Q: The target is an acyl-CoA thioesterase from Alphaproteobacteria, and the binder is a 68-residue miniprotein. Every structure and binding outcome discussed here is computed by a structure prediction model, not measured.
Target sequence: MPADANPAGDIFGGWLMAHMDMAAGIVAARHCKGRAATVAVEAMKFLQPVRVGDEVSVYADLVQTGRTSMTIDVEAWRRDRTGDERSRVTQARFIFVALDAERRSRVIPRSESEDASNQSQ
Starting binder sequence: RRSIRELFLETYREAVPRGRPPVLHARLEEEEEDGERWLVIRYAVGIEDERGRLLDVREHVERYLLPR

Co-folded model of the target and the binder:
Amino acid sequence: MPADANPAGDIFGGWLMAHMDMAAGIVAARHCKGRAATVAVEAMKFLQPVRVGDEVSVYADLVQTGRTSMTIDVEAWRRDRTGDERSRVTQARFIFVALDAERRSRVIPRSESEDASNQSQ
Amino acid sequence: RRSIRELFLETYREAVPRGRPPVLHARLEEEEEDGERWLVIRYAVGIEDERGRLLDVREHVERYLLPR
Repeated sequence: MPADANPAGDIFGGWLMAHMDMAAGIVAARHCKGRAATVAVEAMKFLQPVRVGDEVSVYADLVQTGRTSMTIDVEAWRRDRTGDERSRVTQARFIFVALDAERRSRVIPRSESEDASNQSQ
Repeated sequence: RRSIRELFLETYREAVPRGRPPVLHARLEEEEEDGERWLVIRYAVGIEDERGRLLDVREHVERYLLPR
């Protein structure tokens, strides 16, 4: 995967995408306390390339919980090794669905704090 | 022999009670050793403070031989 970086040092979007999906999947699985699968990736934008010499930061944030689904905003940022300024490389919205043992969609367990924050939905 | 996935999960479990999500950093470097070129990826997973500093860091390094 990273060995597929081109000779100019650009990193494949696939490497970055795999790490974004991994981060989002962990957030989803922990939130629904079980299996979750990616069902959609929306609004994918490759804003800047990642290059050898960069520091990349991946952030995953659960922004909405539906009955069986979870929406997770994922951002990747870069910073030059020599600089302190950061710029967004990629952003996307990942949609996960909680699954049961038969890989059918499953209702996500809710907590009292989640109920309070999600009452308008 | 921990994978980056396991480190991220471990960090996530510790981050949730603090209300701060974990962050995956990856520093991408090229190194030369004995005439060979290597892509070196230095992972750090932790919890980011308000200044962007990574706390409670768990590290992992991967190395890949590059063609010449």
Take the variant with isoleucine in place of Leu24 and aspartate in place of Glu50. Is it a stronger binder?

A: Yes, much stronger by prediction, and both edits are carried forward. Leu24, in the binder's first strand, packs on the target's His19 and Val58 and pairs backbone to backbone with Val58. Ile24 keeps the pairing but loses steady side-chain packing, while the neighbouring Val23 gains contact with the target's Ser57. Residue 50, in a loop, has no steady contact either way. Isoleucine's branched shape may suit a strand, but the contacts don't account for so large a gain, and the edits aren't separated.

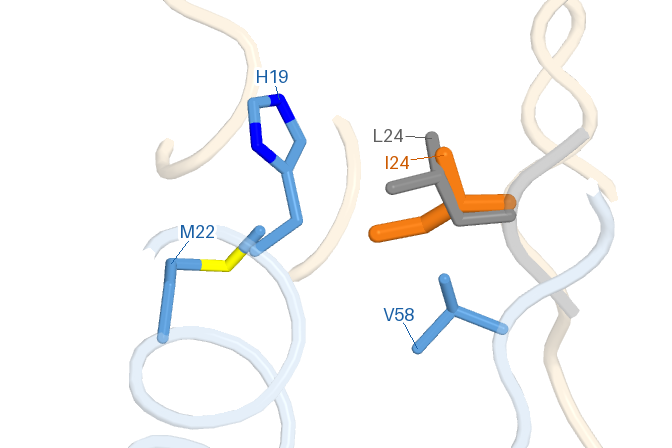
Isoleucine in place of Leu24, near the target's His19, Met22 and Val58; the old side chain is gray, the new one orange and the target's residues blue. Here and below, any dashes link polar atoms that lie close in one sampled model; the text counts only contacts that most of the models share.

Q: hey, methionine in place of Pro21: good idea or bad idea for binding?

A: Bad idea; predicted binding drops. Pro21 sits in the loop before the first strand, without a steady contact. Met21 packs on the target's Val27, and the binder's Ile4 reaches His19, but the binder's Arg13 no longer packs on the target's Arg30. The contacts don't clearly explain the loss. The parent sequence keeps its proline.

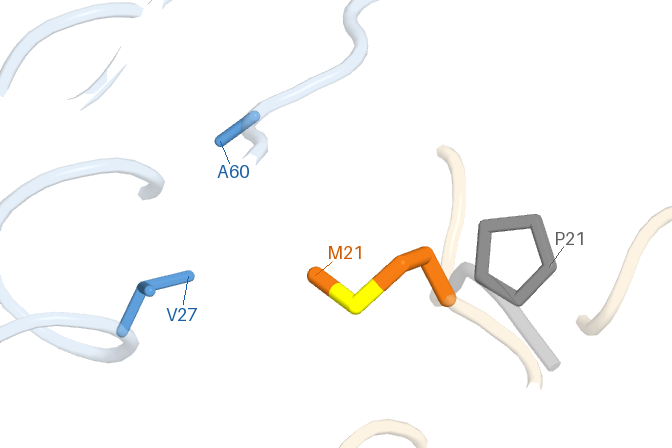
Methionine in place of Pro21, with the target's Val27 and Ala60.

Q: Would tryptophan in place of Val23 make the binder better?

A: Probably not; it looks far worse in the predictions. Val23, in the first strand, packs on the target's Ser57 and Tyr59. With Trp23 the model finds no placement it trusts, so there are no new contacts to compare. The likely problem is size: tryptophan is much bulkier than valine. The parent sequence is unchanged.

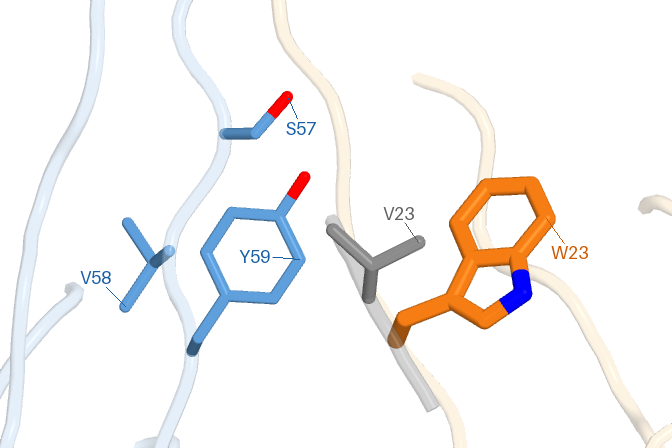
Tryptophan in place of Val23, with the target's Ser57, Val58 and Tyr59.

Q: Does a triple edit improve binding to the target: proline in place of Glu29, glutamine in place of Glu48 and valine in place of Pro67?

A: No, it makes predicted binding much worse, and none of the three is kept. In the parent sequence, Glu29 in the first strand forms a salt bridge with the target's Arg81. Glu48 in the second strand hydrogen-bonds to and packs on Tyr59, and Pro67, near the chain's end, only brushes Ala3. The variant has no reliable modelled pose. Proline and glutamine both remove a negative charge, which may hurt, but the edits can't be told apart.

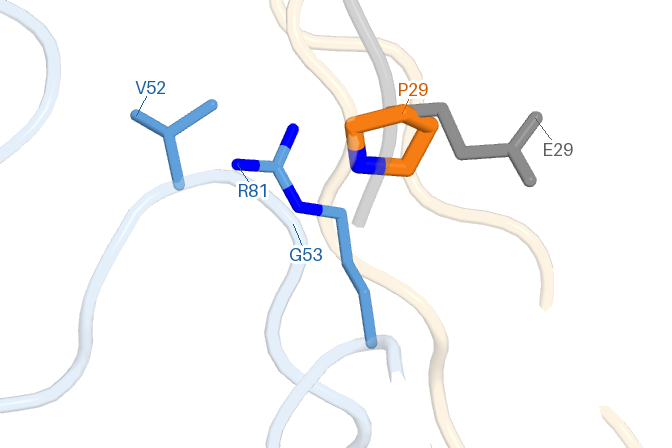
Proline in place of Glu29, with the target's Val52, Gly53 and Arg81.

Q: Now Glu48 alone: will methionine in its place let the binder engage the target more strongly?

A: No, far less strongly, by prediction. Met48 still packs on the target's Tyr59 but loses the hydrogen bond Glu48 made there. New packing by Ile24 on Met22 and by His25 on Glu55 doesn't compensate. Losing that polar contact is a plausible reason, at least in this pose. Glu48 stays in the parent sequence.

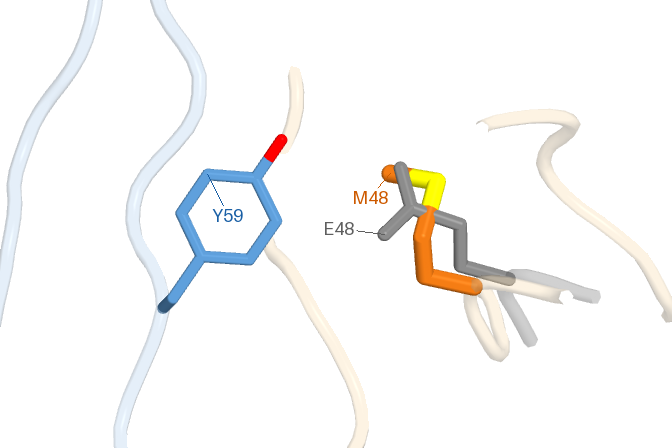
Methionine in place of Glu48, beside the target's Tyr59.

Q: Next, three edits together: methionine in place of Pro21, leucine in place of Glu48 and phenylalanine in place of Tyr64. Is this variant a stronger binder?

A: Yes, stronger by prediction, and all three edits join the parent sequence. The binder shifts on the target. Leu48 gives up Tyr59 and packs on Arg30, while Met21 only grazes Tyr59. In the third strand, Tyr64 had no steady contact; Phe64 packs on the target's Ile11 and Trp15. Elsewhere, the binder's Glu14 now pairs with Arg86 and its Arg20 with Asp61, though Arg5 and Phe8 lose packing on Met22. The new charge pairs may help, but no single edit can take the credit.

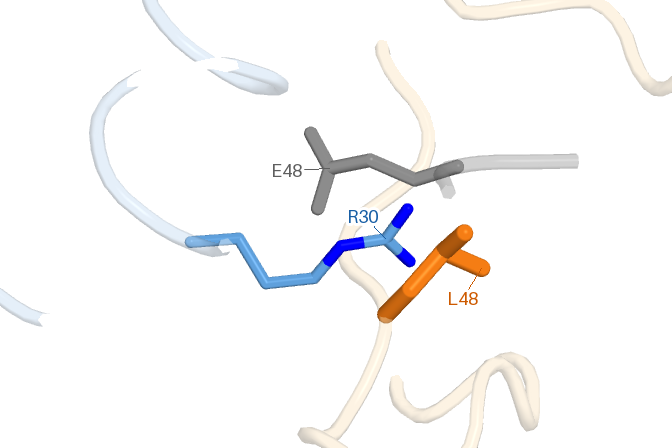
Leucine in place of Glu48, near the target's Arg30, with the old binder laid onto the new pose.

Q: hey, isoleucine in place of Met21, arginine in place of Ala26 and isoleucine in place of Leu28: good idea or bad idea?

A: Bad idea; predicted binding falls sharply, and the parent sequence stands. Ala26 and Leu28 lie in the first strand, both pairing with the target's backbone. Ala26 packs on Trp15, and Leu28 on Phe12 and Val50. The variant gives no dependable pose. Arginine's bulk and charge may fit badly where a small alanine meets Trp15, but the three edits are untested separately.

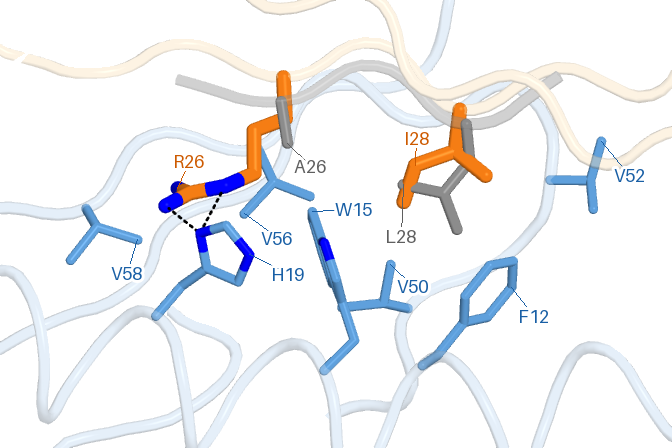
Isoleucine in place of Leu28 and arginine in place of Ala26, among target residues including Phe12, Trp15, Val50 and Val56.

Q: Would leucine in place of Pro22 make the binder better?

A: Probably not; it looks worse in the predictions. Pro22, in the loop before the first strand, packs on the target's Tyr59. Leu22 instead packs on Ala23 and Ile26 and adds a backbone pairing with Ala60. But the pose shifts, and the binder's Arg20 loses its salt bridges with Asp61 and Glu75. Losing those charge pairs may outweigh the added greasy contact. Pro22 is retained.

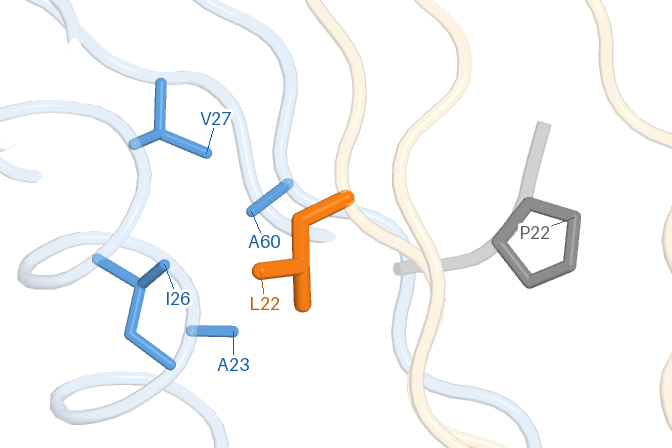
Leucine in place of Pro22, with the target's Ala23, Ile26, Val27 and Ala60 and the old binder laid onto the new pose.

Q: Does this set improve binding: valine in place of Arg20, glutamine in place of Leu48 and glutamine in place of Phe64?

A: No, it makes predicted binding much worse, so the parent sequence is kept. Val20 has no steady contact, where Arg20 packs on the target's Tyr59 and bridges Asp61 and Glu75. Gln64 loses Phe64's packing on Ile11 and Trp15. Gln48 does gain a hydrogen bond to Tyr59, and the pose moves. Valine's lack of charge probably matters, though the trio can't be untangled.

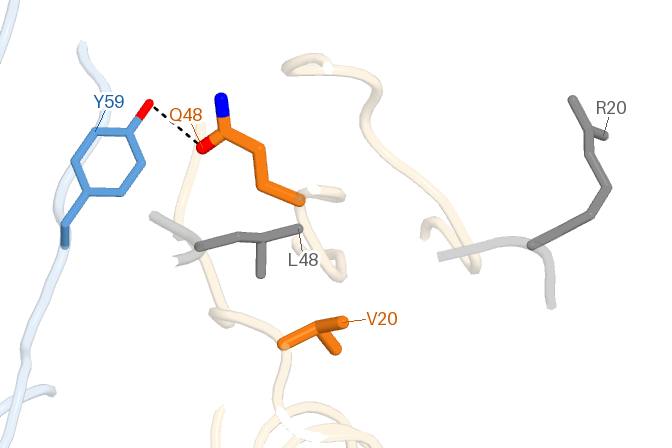
Valine in place of Arg20 and glutamine in place of Leu48, near the target's Tyr59, with the old binder laid onto the new pose.

Q: will threonine in place of His25, glutamate in place of Leu48 and tyrosine in place of Phe64 let the binder engage the target more strongly?

A: No, far less strongly, by prediction; all three are dropped. His25, in the first strand, hydrogen-bonds to the target's Glu55 and Ser57. Thr25 keeps only the Ser57 bond, while still packing on Glu55. Glu48 and Tyr64 have no steady contacts. The pose shifts, costing the salt bridges from Glu14 to Arg86 and from Arg20 to Asp61. Tyrosine's added polarity may suit the greasy patch by Ile11 and Trp15 poorly, but the edits came together.

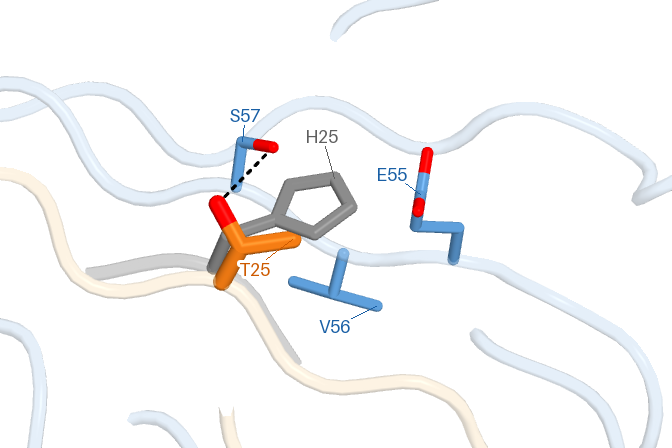
Threonine in place of His25, with the target's Glu55, Val56 and Ser57.

Q: Is the variant with glutamate in place of Leu28 and proline in place of Leu39 a stronger binder?

A: No, it's a much weaker binder in the predictions, and the parent sequence holds. Leu28 packs on the target's Phe12 and Val50; Leu39, in the second strand, packs on Ala8 and Ile11. The variant's placement is too uncertain to read. Glutamate would bring a charge to a greasy patch, a likely fault, though proline's share is unknown.

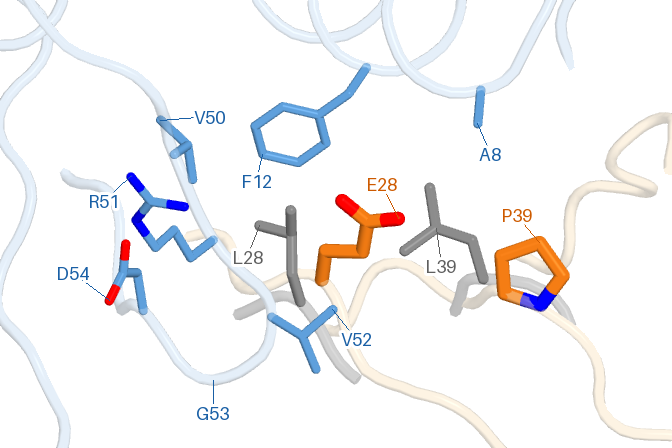
Glutamate in place of Leu28 and proline in place of Leu39, with target residues including Ala8, Phe12, Val50 and Asp54.

Q: hey, alanine in place of Leu66: good idea or bad idea for binding?

A: Bad idea; predicted binding drops a long way. Leu66, in the loop after the third strand, packs on the target's Pro7 and Ala8. Ala66 has no steady contact, probably because its side chain is too short. The pose also shifts, and the salt bridges from Glu14 to Arg86 and Arg20 to Asp61 disappear. Leu66 remains.

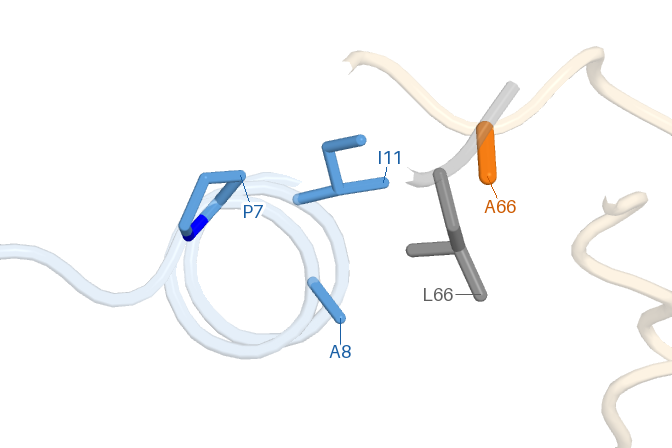
Alanine in place of Leu66, with the target's Pro7, Ala8 and Ile11.

Q: Would leucine in place of Ile24 together with glutamate in place of Leu48 make the binder better?

A: Probably not; it looks far worse in the predictions, and neither is adopted. Leu24 keeps every contact Ile24 makes, with the target's His19 and Val58. Glu48 regains a hydrogen bond to Tyr59, replacing Leu48's packing on Arg30. Yet the pose shifts and Glu14 and Arg20 lose salt bridges to the target. That loss may matter more than the local contacts, but neither edit can be blamed alone.

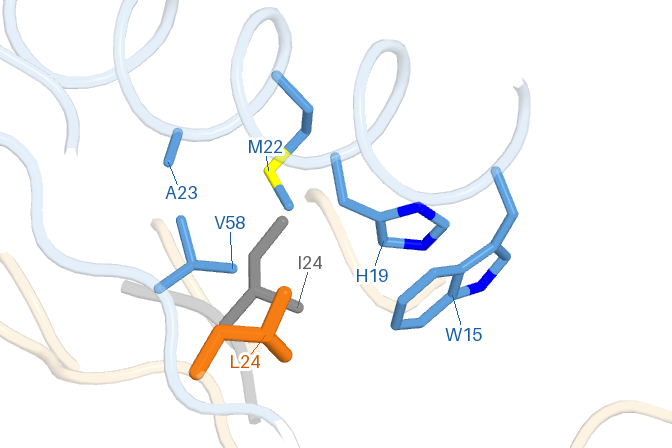
Leucine in place of Ile24, near target residues including Trp15, His19, Met22 and Val58.

Q: Does threonine in place of His25 with tyrosine in place of Phe64, leaving Leu48 alone, improve binding?

A: No, predicted binding is again much worse, so the parent sequence doesn't change. Thr25 only packs on the target's Ser57, losing the hydrogen bonds to Ser57 and Glu55. Tyr64 again has no steady contact, and the same two salt bridges vanish as the pose moves. Threonine's shorter side chain may explain the lost reach to Glu55. Restoring Leu48 doesn't rescue the pair.

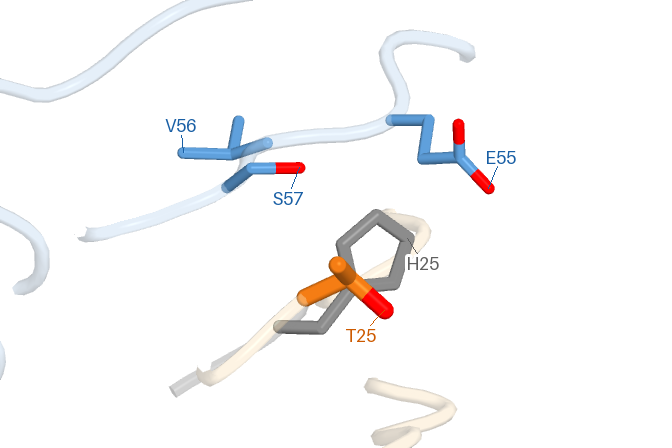
Threonine in place of His25, in the variant that leaves Leu48 alone, with the target's Glu55, Val56 and Ser57.

Q: will tyrosine in place of Arg20 let the binder engage the target more strongly?

A: No, far less strongly, by prediction. Arg20 packs on the target's Tyr59 and bridges Asp61 and Glu75. Tyr20 yields no trustworthy pose. Tyrosine is aromatic but lacks the positive charge to pair with those two acids, a likely reason for the fall. Arg20 stays.

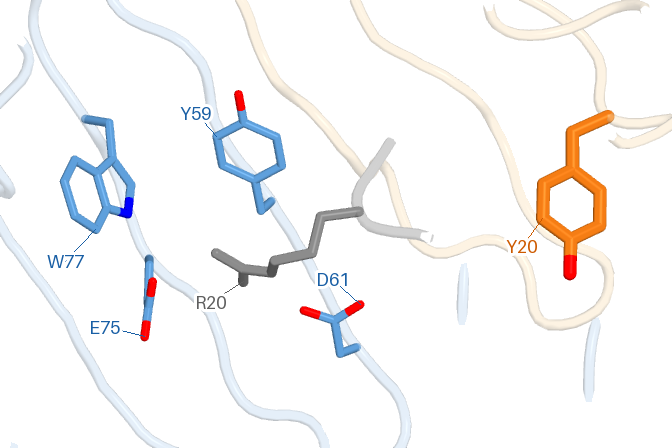
Tyrosine in place of Arg20, laid onto the earlier design's pose, with the target's Tyr59, Asp61, Glu75 and Trp77.

Q: Is the variant with alanine in place of Val23 a stronger binder?

A: Yes, stronger by prediction, and Ala23 enters the parent sequence. Val23 packs on the target's Ala23 and Ile26 and pairs with Val58 through the backbone. The binder's new Ala23 keeps only the pairing. In return, Val45 packs on Met22, Ile47 packs on Ile26, and Asp50 hydrogen-bonds to His31. The smaller side chain may let these neighbours settle closer.

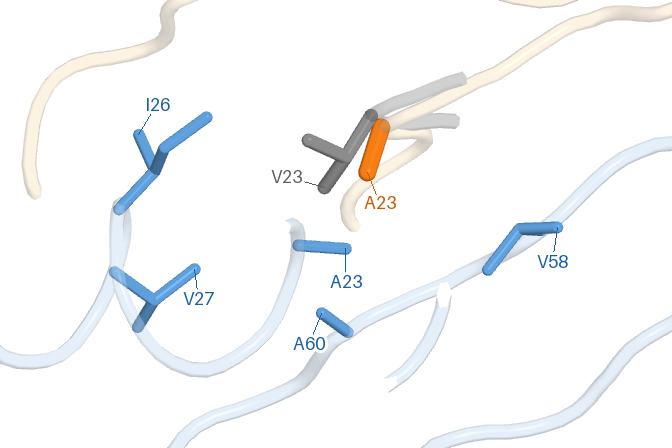
Alanine in place of Val23, with the target's Ala23, Ile26, Val27, Val58 and Ala60.

Q: hey, glutamine in place of Leu39, histidine in place of Tyr43 and asparagine in place of Leu65: good idea or bad idea?

A: Bad idea; predicted binding drops sharply, and the parent sequence is kept. Gln39 hydrogen-bonds to the target's backbone at Ala8 and Phe12 but no longer packs on Ala8. His43 still packs on Trp15 and His19 but loses Tyr43's hydrogen bond to His19. Asn65 touches Ile11 as lightly as Leu65 did. Polar glutamine may suit this greasy patch less well, though the edits aren't separated.

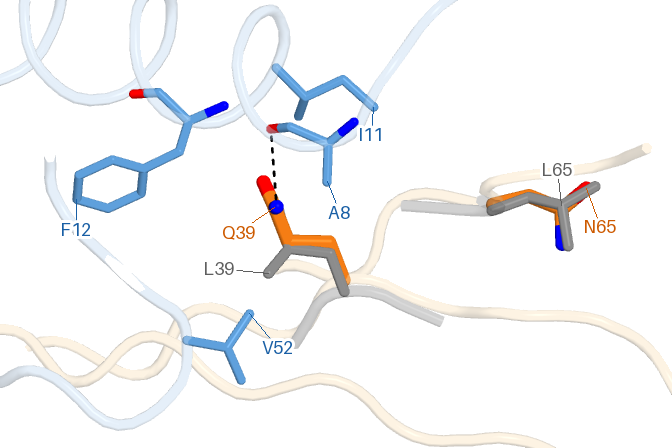
Glutamine in place of Leu39 and asparagine in place of Leu65, with the target's Ala8, Ile11, Phe12 and Val52.

Q: Would leucine in place of Thr11 and tryptophan in place of Glu14 make the binder better?

A: Probably not; it looks far worse in the predictions, and both are rejected. In the binder's helix, Thr11 packs on the target's Tyr59 and Glu14 bridges Arg86. No convincing pose emerges for the variant. Tryptophan can't replace glutamate's negative charge, which may be the trouble, but leucine's part is unresolved.

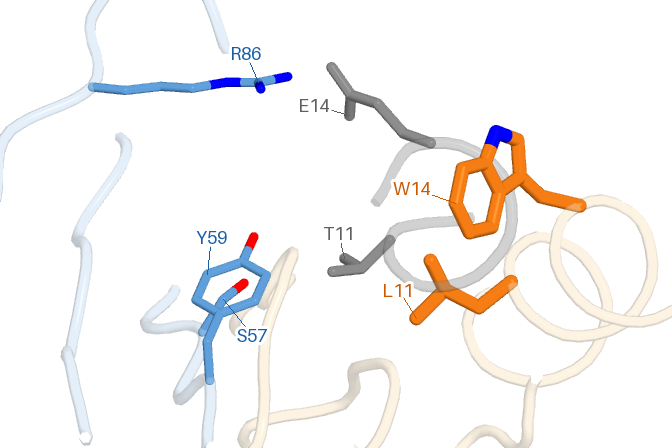
Leucine in place of Thr11 and tryptophan in place of Glu14, laid onto the earlier design's pose, with the target's Ser57, Tyr59 and Arg86.

Q: Which design is best overall?

A: The one carrying Met21, Ala23, Ile24, Leu48, Asp50 and Phe64, predicted to bind far better than the start.
Final binder sequence: RRSIRELFLETYREAVPRGRMPAIHARLEEEEEDGERWLVIRYAVGILDDRGRLLDVREHVERFLLPR

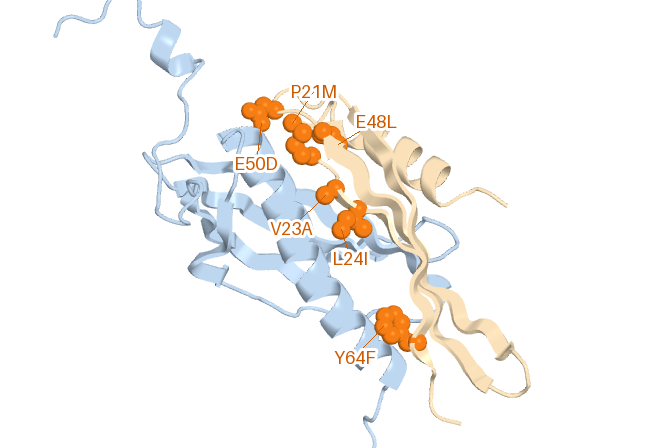
The whole final complex, target pale blue and binder pale orange, with the side chains that differ from the start as orange spheres.

Q: So what does this target want from a binder?

A: The predictions favor a first strand that pairs with the target's edge from Gly53 to Val58. Position 23 should be small: alanine beats valine, and tryptophan fares badly. Isoleucine serves well at 24, though it was never tested alone. Histidine at 25 reaches Glu55 and Ser57; threonine does poorly there, always alongside Tyr64.

Around the target's Pro7, Ala8, Ile11, Phe12 and Trp15, greasy side chains look best: Leu28, Leu39, Phe64 and Leu66. Only Leu66 has its own single-edit test, so the case for the others is more tentative. Ala26 beside Trp15 probably needs to stay small.

At the other end, keep Arg20 for Asp61 and Glu75, and Pro22 against Tyr59. Glu14 appears useful opposite Arg86, though it was only changed together with Thr11. Position 48 depends on its surroundings: Glu48 serves the early pose, Leu48 the later one. Avoid bulk at 23, lost charge at 20 and a shortened side chain at 66. Be wary, too, of judging an edit by its local contacts alone, since several variants gain contacts yet are predicted to bind worse.